User: A loop histidine sits just ahead of a helix in this site on a helix-turn-helix transcriptional regulator from Bacteroidota. The binder is a nanobody, numbered sequentially along its chain.

Target: MKTHFNVHFLEDSTETLRAIAHPIRIAIIDLLSNNGQMTVTDIYQHLQIEQAIASHHLRILKNKDVVVVERDGKNSLYSLTRPEFHEIIKTLIKVL

Starting nanobody: QVQLQESGGGLVQPGGSLRLSCAASGSLSGFYIMGWYRQTPGNQRELVATIDSDGSIYYADSLKGRFTISRENAENTVYLQMNSLKPEDTAIYYCKYLQLLFTGSNPAYWGQGTQVTVSS

Backbone model:
């Protein structure tokens, strides 16, 4: 191997970054970091977007394990799988 | 202030196609979502498709595969290509422009609507 990163890391990191790379998804990560857990209703009301749009972006994040959903009675609660996803966003603030 | 002008509606036979356009003008800035909604008498407007300024696209599940949304950035115009039209697609189609501020109220602007009629 002649690279500093193996192919699996390069592919996985790129897919994860693509899942994060959208203004609505960055805003969702920030909301979840600041609030811990939120329902889809909390998220779309806070962002003032359609429920279907919020659900769409949450699915993209969930498919790459950036967020997780847990049942709490009738509610589905979303949270970050790792606080480091928010740290990525905060690091961008420092360099941009 | 954002103004929206829809066009491209009309009467078409079942199985036919129409292409709707929505031209946005005025104070266009920041991150936005543009989309198409439709409304039949006595019902609320139903989301059909959206495209945002980052190029992300959403389609309502029932319409996926028959309708295609696209954007012409140079003209601030979005299009809805509607294929394989059915009588149940008959509605007034409205264009919406939503500006996402992320820190406050999101201004929303609507076009006047364009009628699509699908009849045998």
């Amino acid at each position: 191997m002649k690279t500093h990163f193996n192919v699996h890391f390069l592919e996985d990191s790129t897919e994860t970054l693509r899942a994060i790379a959208h203004p609505i998804r960055i805003a969702i990560i920030d909301l979840l970091s600041n609030n811990g857990q939120m329902t889809v209703t909390d998220i779309y009301q806070h962002l003032q977007i359609e429920q279907a749009i919020a659900s769409h972006h949450l699915r993209i994040l969930k498919n790459k394990d950036v967020v997780v959903v847990e049942r709490d009675g009738k509610n589905s609660l979303y949270s970050l799988t790792r606080p480091e996803f928010h740290e990525i966003i905060k690091t961008l603030i420092k360099v941009l | 202030q954002v103004q929206l002008q829809e066009s491209g509606g009309g009467l078409v036979q079942p199985g036919g196609s129409l292409r709707l356009s929505c031209a946005a003008s005025g104070s266009l800035s920041g991150f936005y979502i543009m989309g198409w909604y439709r409304q039949t008498p006595g019902n609320q407007r139903e989301l059909v498709a959206t495209i945002d300024s980052d190029g992300s696209i959403y389609y309502a599940d029932s319409l996926k595969g028959r309708f295609t949304i696209s954007r012409e950035n140079a003209e601030n115009t979005v299009y809805l290509q509607m294929n394989s039209l059915k009588p149940e697609d008959t509605a007034i189609y409205y264009c919406k422009y939503l500006q996402l501020l992320f820190t406050g109220s999101n201004p929303a602007y609507w076009g006047q609507g364009t009628q699509v009629t699908v009849s045998s």

What surrounds that histidine?

Model: It is the target's His22, followed by helical Pro23, Ile24, Arg25 and Ala27. The site also includes Leu47, a loop from Gln48 to Glu50, and a helix bearing Ala52, Ile53 and His56. All structures and binding outcomes here are predictions from modeled complexes, not measurements. Each mutant changes the nanobody and is compared with the reference, the best design so far.

User: Does Phe102→Asn weaken or strengthen binding?

Model: It is predicted to weaken it greatly. In CDR3, Phe102 lies against the target's Pro23, Ile24 and Ala27, whereas asparagine makes no lasting contact. A small polar group probably cannot cover this nonpolar patch, and a new contact between binder Leu98 and target Ile49 does not compensate.

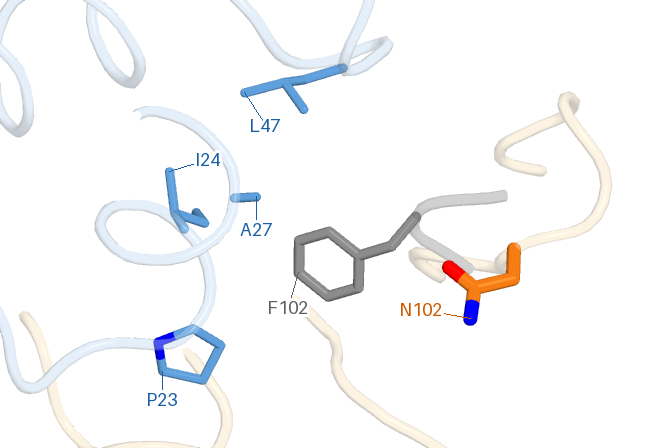
Phe102→Asn beside target Pro23, Ile24, Ala27 and Leu47, with the old side chain gray, the new orange and target residues blue. In every panel, a dashed line is a polar contact in that particular model; the text counts only contacts that most of the models share.

User: Is binding better after Ile57→Leu, or not?

Model: Not better; predicted binding is about unchanged. Either side chain at this CDR2 position only grazes the target's His56. Binder Tyr58 loses its contact with that histidine, while binder Leu47 gains one with target Glu50.

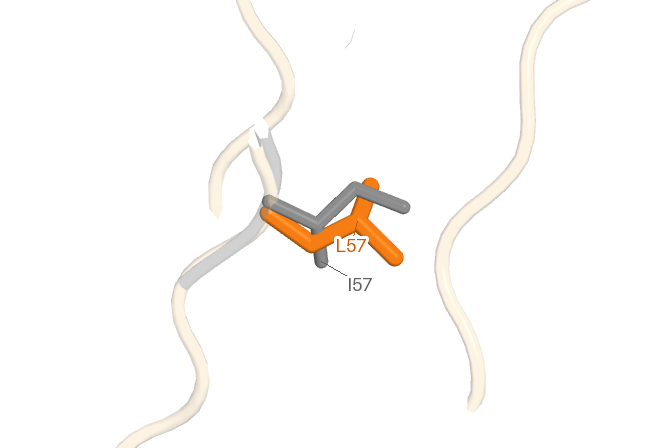
Ile57→Leu, with no target residue close enough to draw.

User: Does Phe31→Trp improve recognition of the target?

Model: No, predicted recognition worsens sharply. Phe31 in CDR1 rests on the target's His22, Pro23 and Ile24; tryptophan keeps only Pro23. Binder Asp54 also loses target His22, and binder Leu100 loses target Ile49, suggesting that the larger ring disturbs the wider fit.

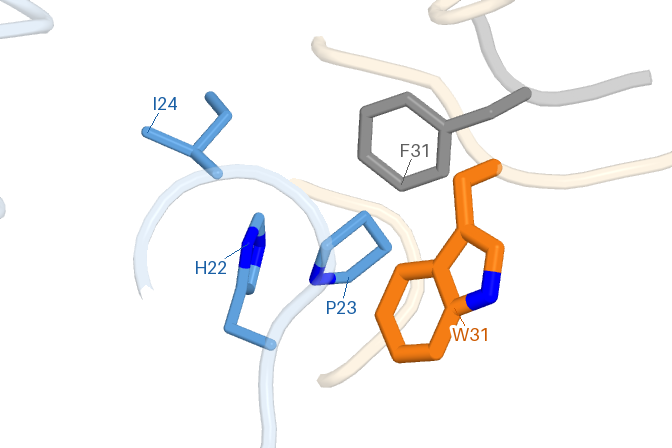
Phe31→Trp beside target His22, Pro23 and Ile24.

User: Is Asp52→Arg likely to harm binding?

Model: Yes, it is predicted to be very harmful. Asp52 in CDR2 hydrogen-bonds to the target's His22, and with arginine the nanobody has no reliable docked position. A long, positive side chain is presumably a poor substitute for a short hydrogen-bond acceptor.

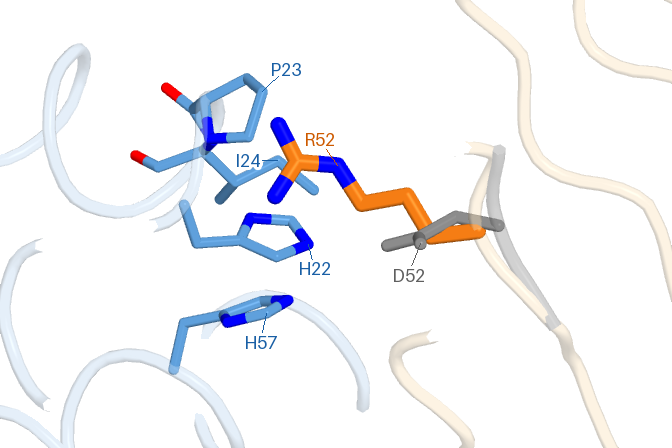
Asp52→Arg laid onto the reference pose, near target His22, Pro23, Ile24 and His57.

User: Does binding get worse or better with Asp52→Pro?

Model: Much worse, the prediction says, and again the placement is uncertain. Proline's side chain cannot hydrogen-bond to the target's His22 and may also strain the backbone. Two such different replacements point to the aspartate's bond as important.

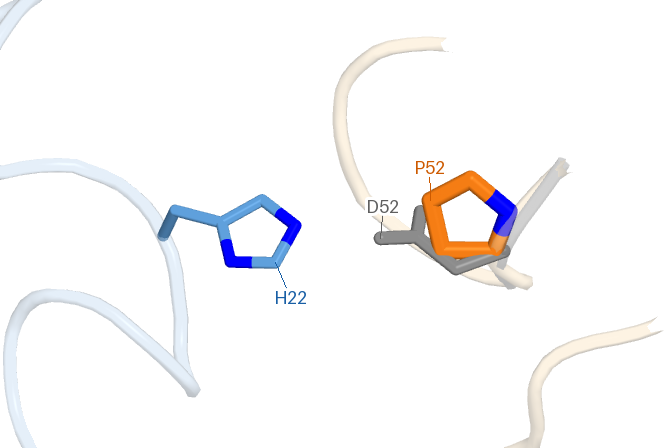
Asp52→Pro laid onto the reference pose, near target His22.

User: Does Tyr58→Met + Phe102→Ile weaken or strengthen binding?

Model: It weakens predicted binding substantially. Met58 in CDR2 keeps tyrosine's contacts with the target's Ala52, Ile53 and His56, while Ile102 keeps Pro23 and Ala27 but misses Ile24. Binder Asp54 and Leu100 again lose contacts, and binder Gly104 loses its backbone hydrogen bond to target Gln48. Reduced coverage at 102 is a plausible cause, though neither change is isolated.

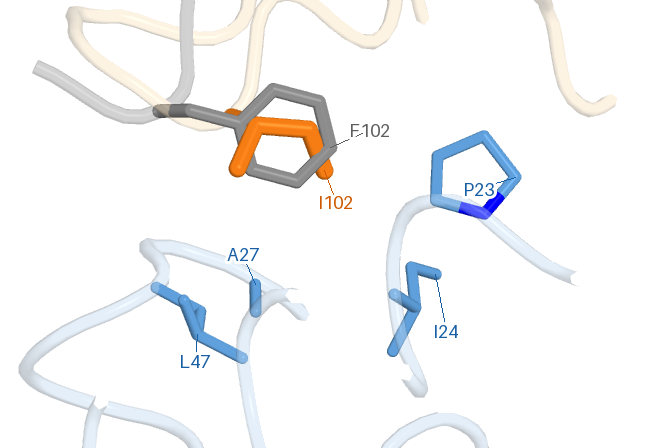
Phe102→Ile beside target Pro23, Ile24, Ala27 and Leu47.

User: Is binding better after Asp54→Val, or not?

Model: Better, according to the prediction, so this becomes the reference. Asp54 in CDR2 presses against the target's His22 and Pro23, which valine merely brushes. Contacts alone do not explain the gain. Perhaps it helps to remove a charge that is partly shielded from water without a bonding partner.

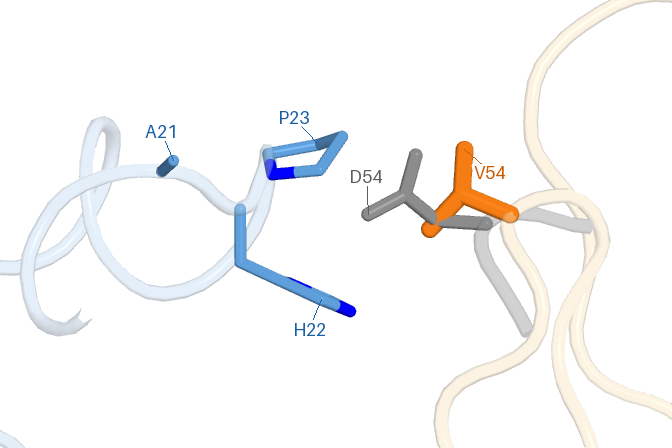
Asp54→Val beside target Ala21, His22 and Pro23.

User: Does Tyr58→Phe improve recognition?

Model: No, predicted recognition is essentially unaffected, and tyrosine stays. Both rings lie against the target's Ala52 and His56, so the hydroxyl seems to add little.

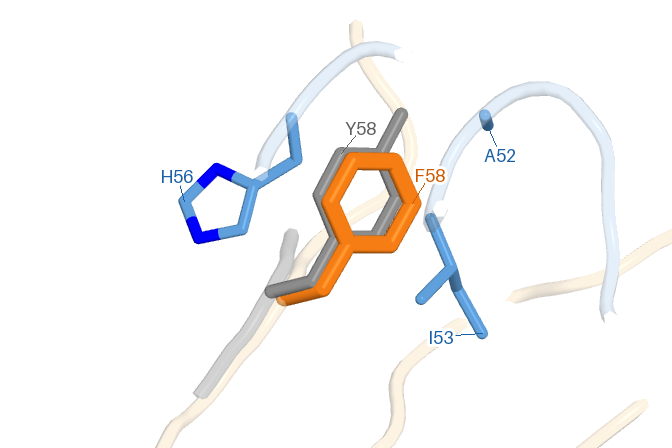
Tyr58→Phe beside target Ala52, Ile53 and His56.

User: Is Asp52→Leu + Asn106→Lys likely to harm binding?

Model: Yes, severe harm is predicted, and no dependable pose emerges. The pair replaces both the aspartate bonded to target His22 and a CDR3 asparagine that hydrogen-bonds to the backbone of target Leu47 and Gln48. This mutant cannot separate their effects.

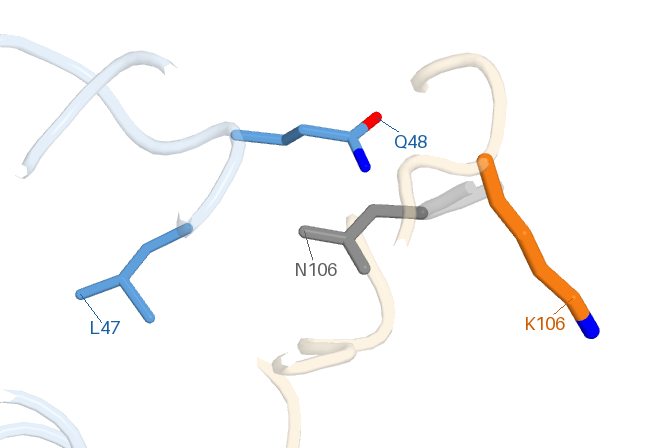
Asn106→Lys laid onto the reference pose, near target Leu47 and Gln48.

User: Does binding get worse or better with Asn106→Trp?

Model: Far worse in the prediction, with no trustworthy placement. Asn106 bonds to the target's backbone, and also packs against Gln48 and bonds to it through its own backbone. A bulky indole probably cannot reproduce the small amide's geometry.

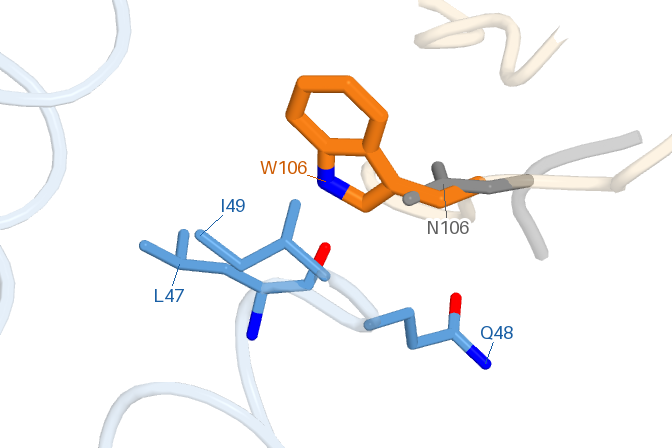
Asn106→Trp beside target Leu47, Gln48 and Ile49.

User: Does Thr103→Glu weaken or strengthen binding?

Model: Neither; predicted binding holds steady. This CDR3 position makes no persistent target contact with either residue, which probably explains why it tolerates a charge.

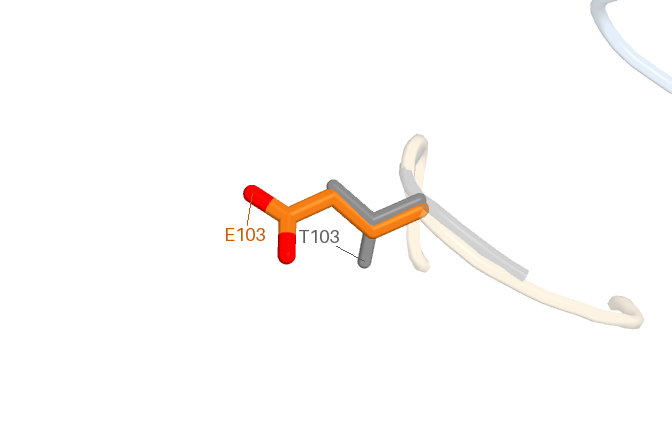
Thr103→Glu, with no target residue close enough to draw.

User: Is binding better after Ile57→Thr + Leu100→Tyr, or not?

Model: It is predicted to be far worse, and the pose becomes uncertain. Ile57 only skims the target's His56, whereas Leu100 in CDR3 nestles against target Ile24 and Ile49. Tyrosine may crowd that nonpolar spot, but the threonine could contribute too.

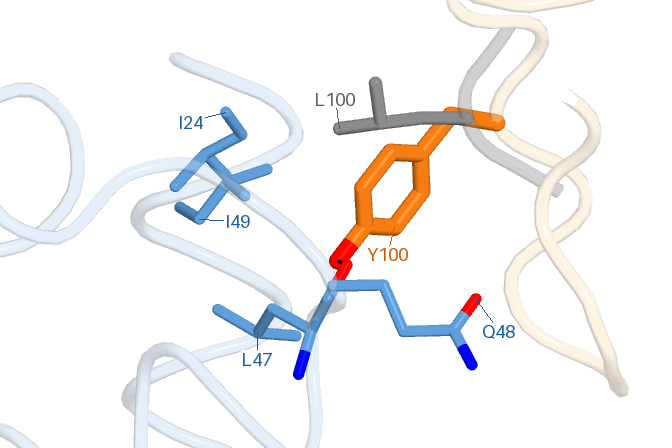
Leu100→Tyr beside target Ile24, Leu47, Gln48 and Ile49.

User: Does Val54→Asp + Thr103→Ser improve recognition?

Model: No, predicted recognition worsens. The restored aspartate leans on the target's His22, while position 103 still has no stable contact. The earlier single change at 54 makes aspartate the likelier cause, and shows that closer contact need not help.

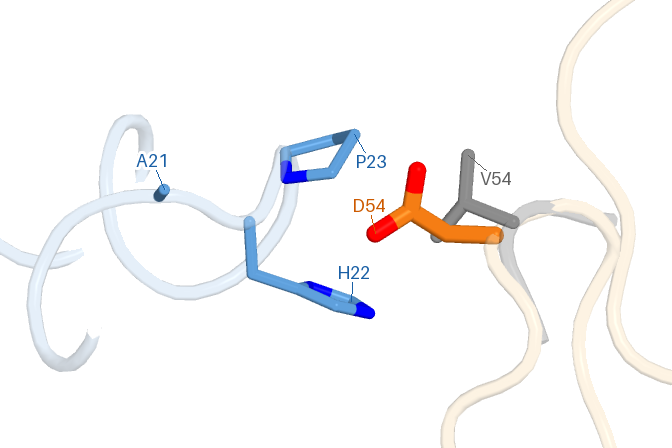
Val54→Asp beside target Ala21, His22 and Pro23.

User: Is Leu98→Phe likely to harm binding?

Model: Yes, it is predicted to be harmful. Leu98 in CDR3 lightly touches the target's Gln48 and Ile49, and phenylalanine packs against both. The added contact does not explain the decline, though the rigid ring may fit awkwardly.

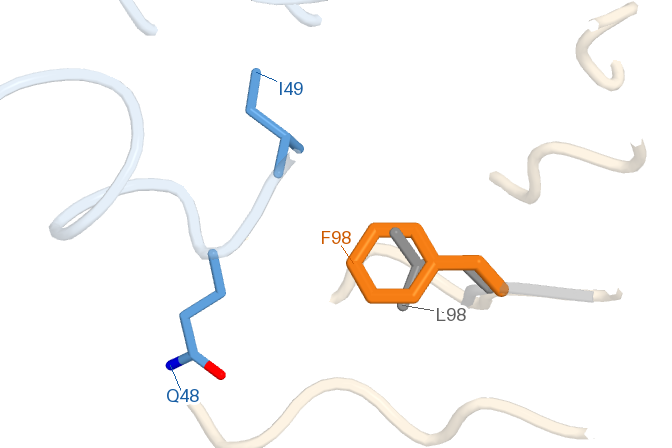
Leu98→Phe beside target Gln48 and Ile49.

User: Does binding get worse or better with Ser105→Met?

Model: Most likely neither, going by the prediction. Both residues at this CDR3 position just graze the target's Gln48, so the longer side chain apparently finds nothing more to hold.

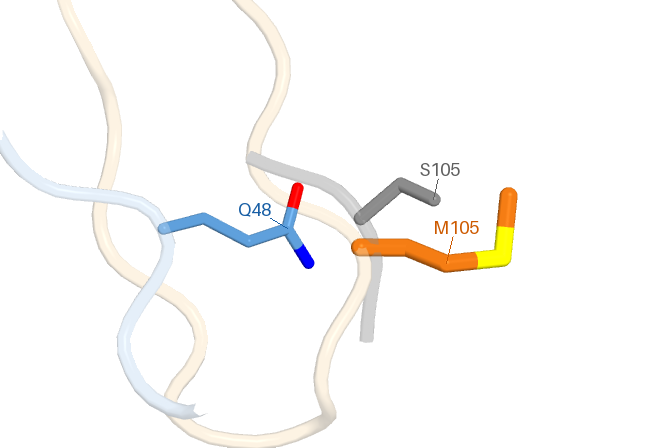
Ser105→Met beside target Gln48.

User: Does Asn106→Lys alone weaken or strengthen binding?

Model: It is expected to weaken it greatly. Lysine still contacts the target's Gln48 and bonds to its backbone, but the bond to target Leu47 disappears, as do the bonds from the binder's backbone at 104 and 106 to Gln48. Binder Phe102 gains contact with target Leu47, without making up the loss. Asparagine seems to organize this whole network.

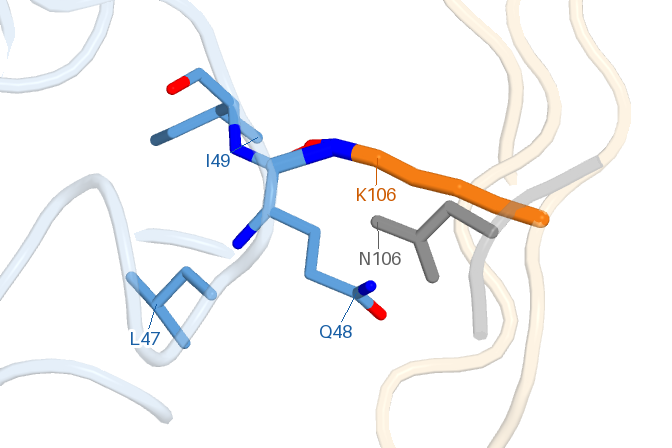
Asn106→Lys beside target Leu47, Gln48 and Ile49.

User: Is binding better after Ser56→Asp, or not?

Model: Better, as modeled, and this becomes the reference. Ser56 in CDR2 scarcely reaches the target's His22, His56 and His57. Aspartate packs against His22, forms a salt bridge with target Arg25 and hydrogen-bonds to His56. Unlike the aspartate at 54, this one has complementary partners, which probably repay the cost of leaving water.

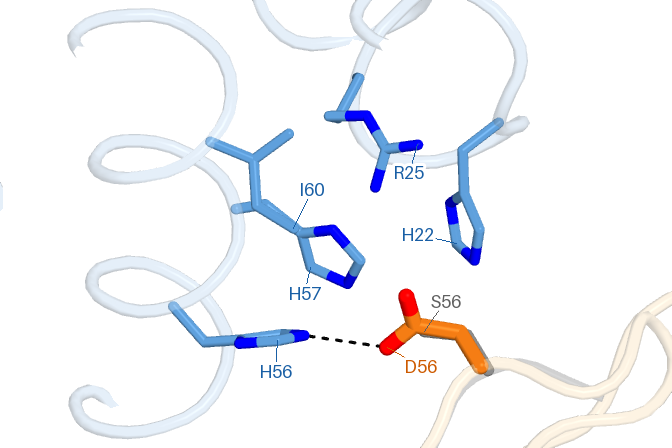
Ser56→Asp beside target His22, Arg25, His56, His57 and Ile60.

User: Does Leu100→Val + Ser105→Asp improve recognition?

Model: Yes, predicted recognition improves, and both changes are kept. Val100 holds the target's Ile49 but gives up Ile24, while Asp105, like serine, only brushes target Gln48. Binder Leu98 now packs against Ile49, and binder Asn106 gains a backbone hydrogen bond to Gln48. CDR3 may settle more comfortably, but neither change can be credited alone.

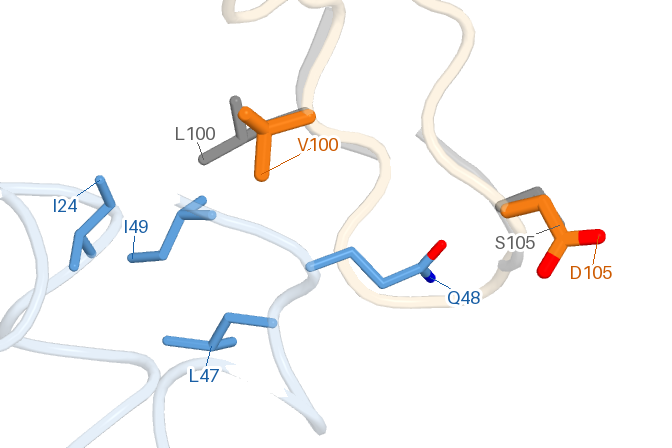
Leu100→Val + Ser105→Asp beside target Ile24, Leu47, Gln48 and Ile49.

User: Which design comes out best overall?

Model: The one carrying Asp54→Val + Ser56→Asp + Leu100→Val + Ser105→Asp. It is predicted to bind far better than the start, with a confidently modeled interface.

Its sequence: QVQLQESGGGLVQPGGSLRLSCAASGSLSGFYIMGWYRQTPGNQRELVATIDSVGDIYYADSLKGRFTISRENAENTVYLQMNSLKPEDTAIYYCKYLQVLFTGDNPAYWGQGTQVTVSS

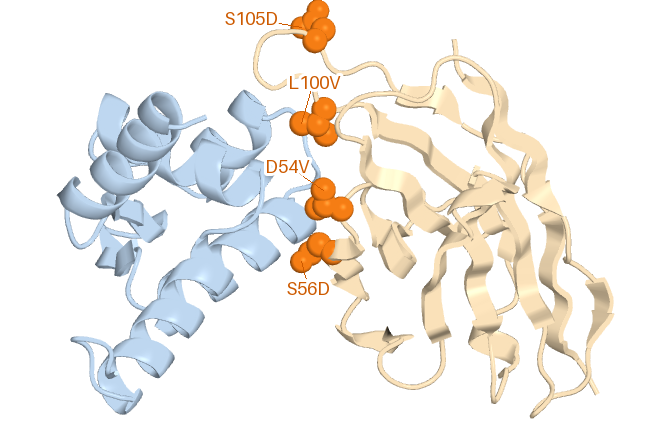
The final complex, with the target pale blue, the binder pale orange and side chains differing from the start as orange spheres.

User: What does this target want from a binder?

Model: The predictions favor phenylalanines at binder positions 31 and 102, covering the nonpolar patch around target Pro23 and Ile24. They favor short polar side chains with specific partners: Asp52 for target His22, Asp56 for target Arg25 and His56, and Asn106 for the backbone of target Leu47 and Gln48.

Around these, the modeled interface uses aliphatic Leu98 and Val100 against target Ile49, and tyrosine or phenylalanine at 58 against target Ala52 and His56. Binder Tyr37 and Lys96 meet target Glu50 through a hydrogen bond and a salt bridge, though neither is varied here. Positions 57, 103 and 105 tolerate the single changes tried.

The predictions argue against larger rings at 31 or 98, a small polar residue at 102, aspartate rather than valine at 54, and replacing Asp52 or Asn106.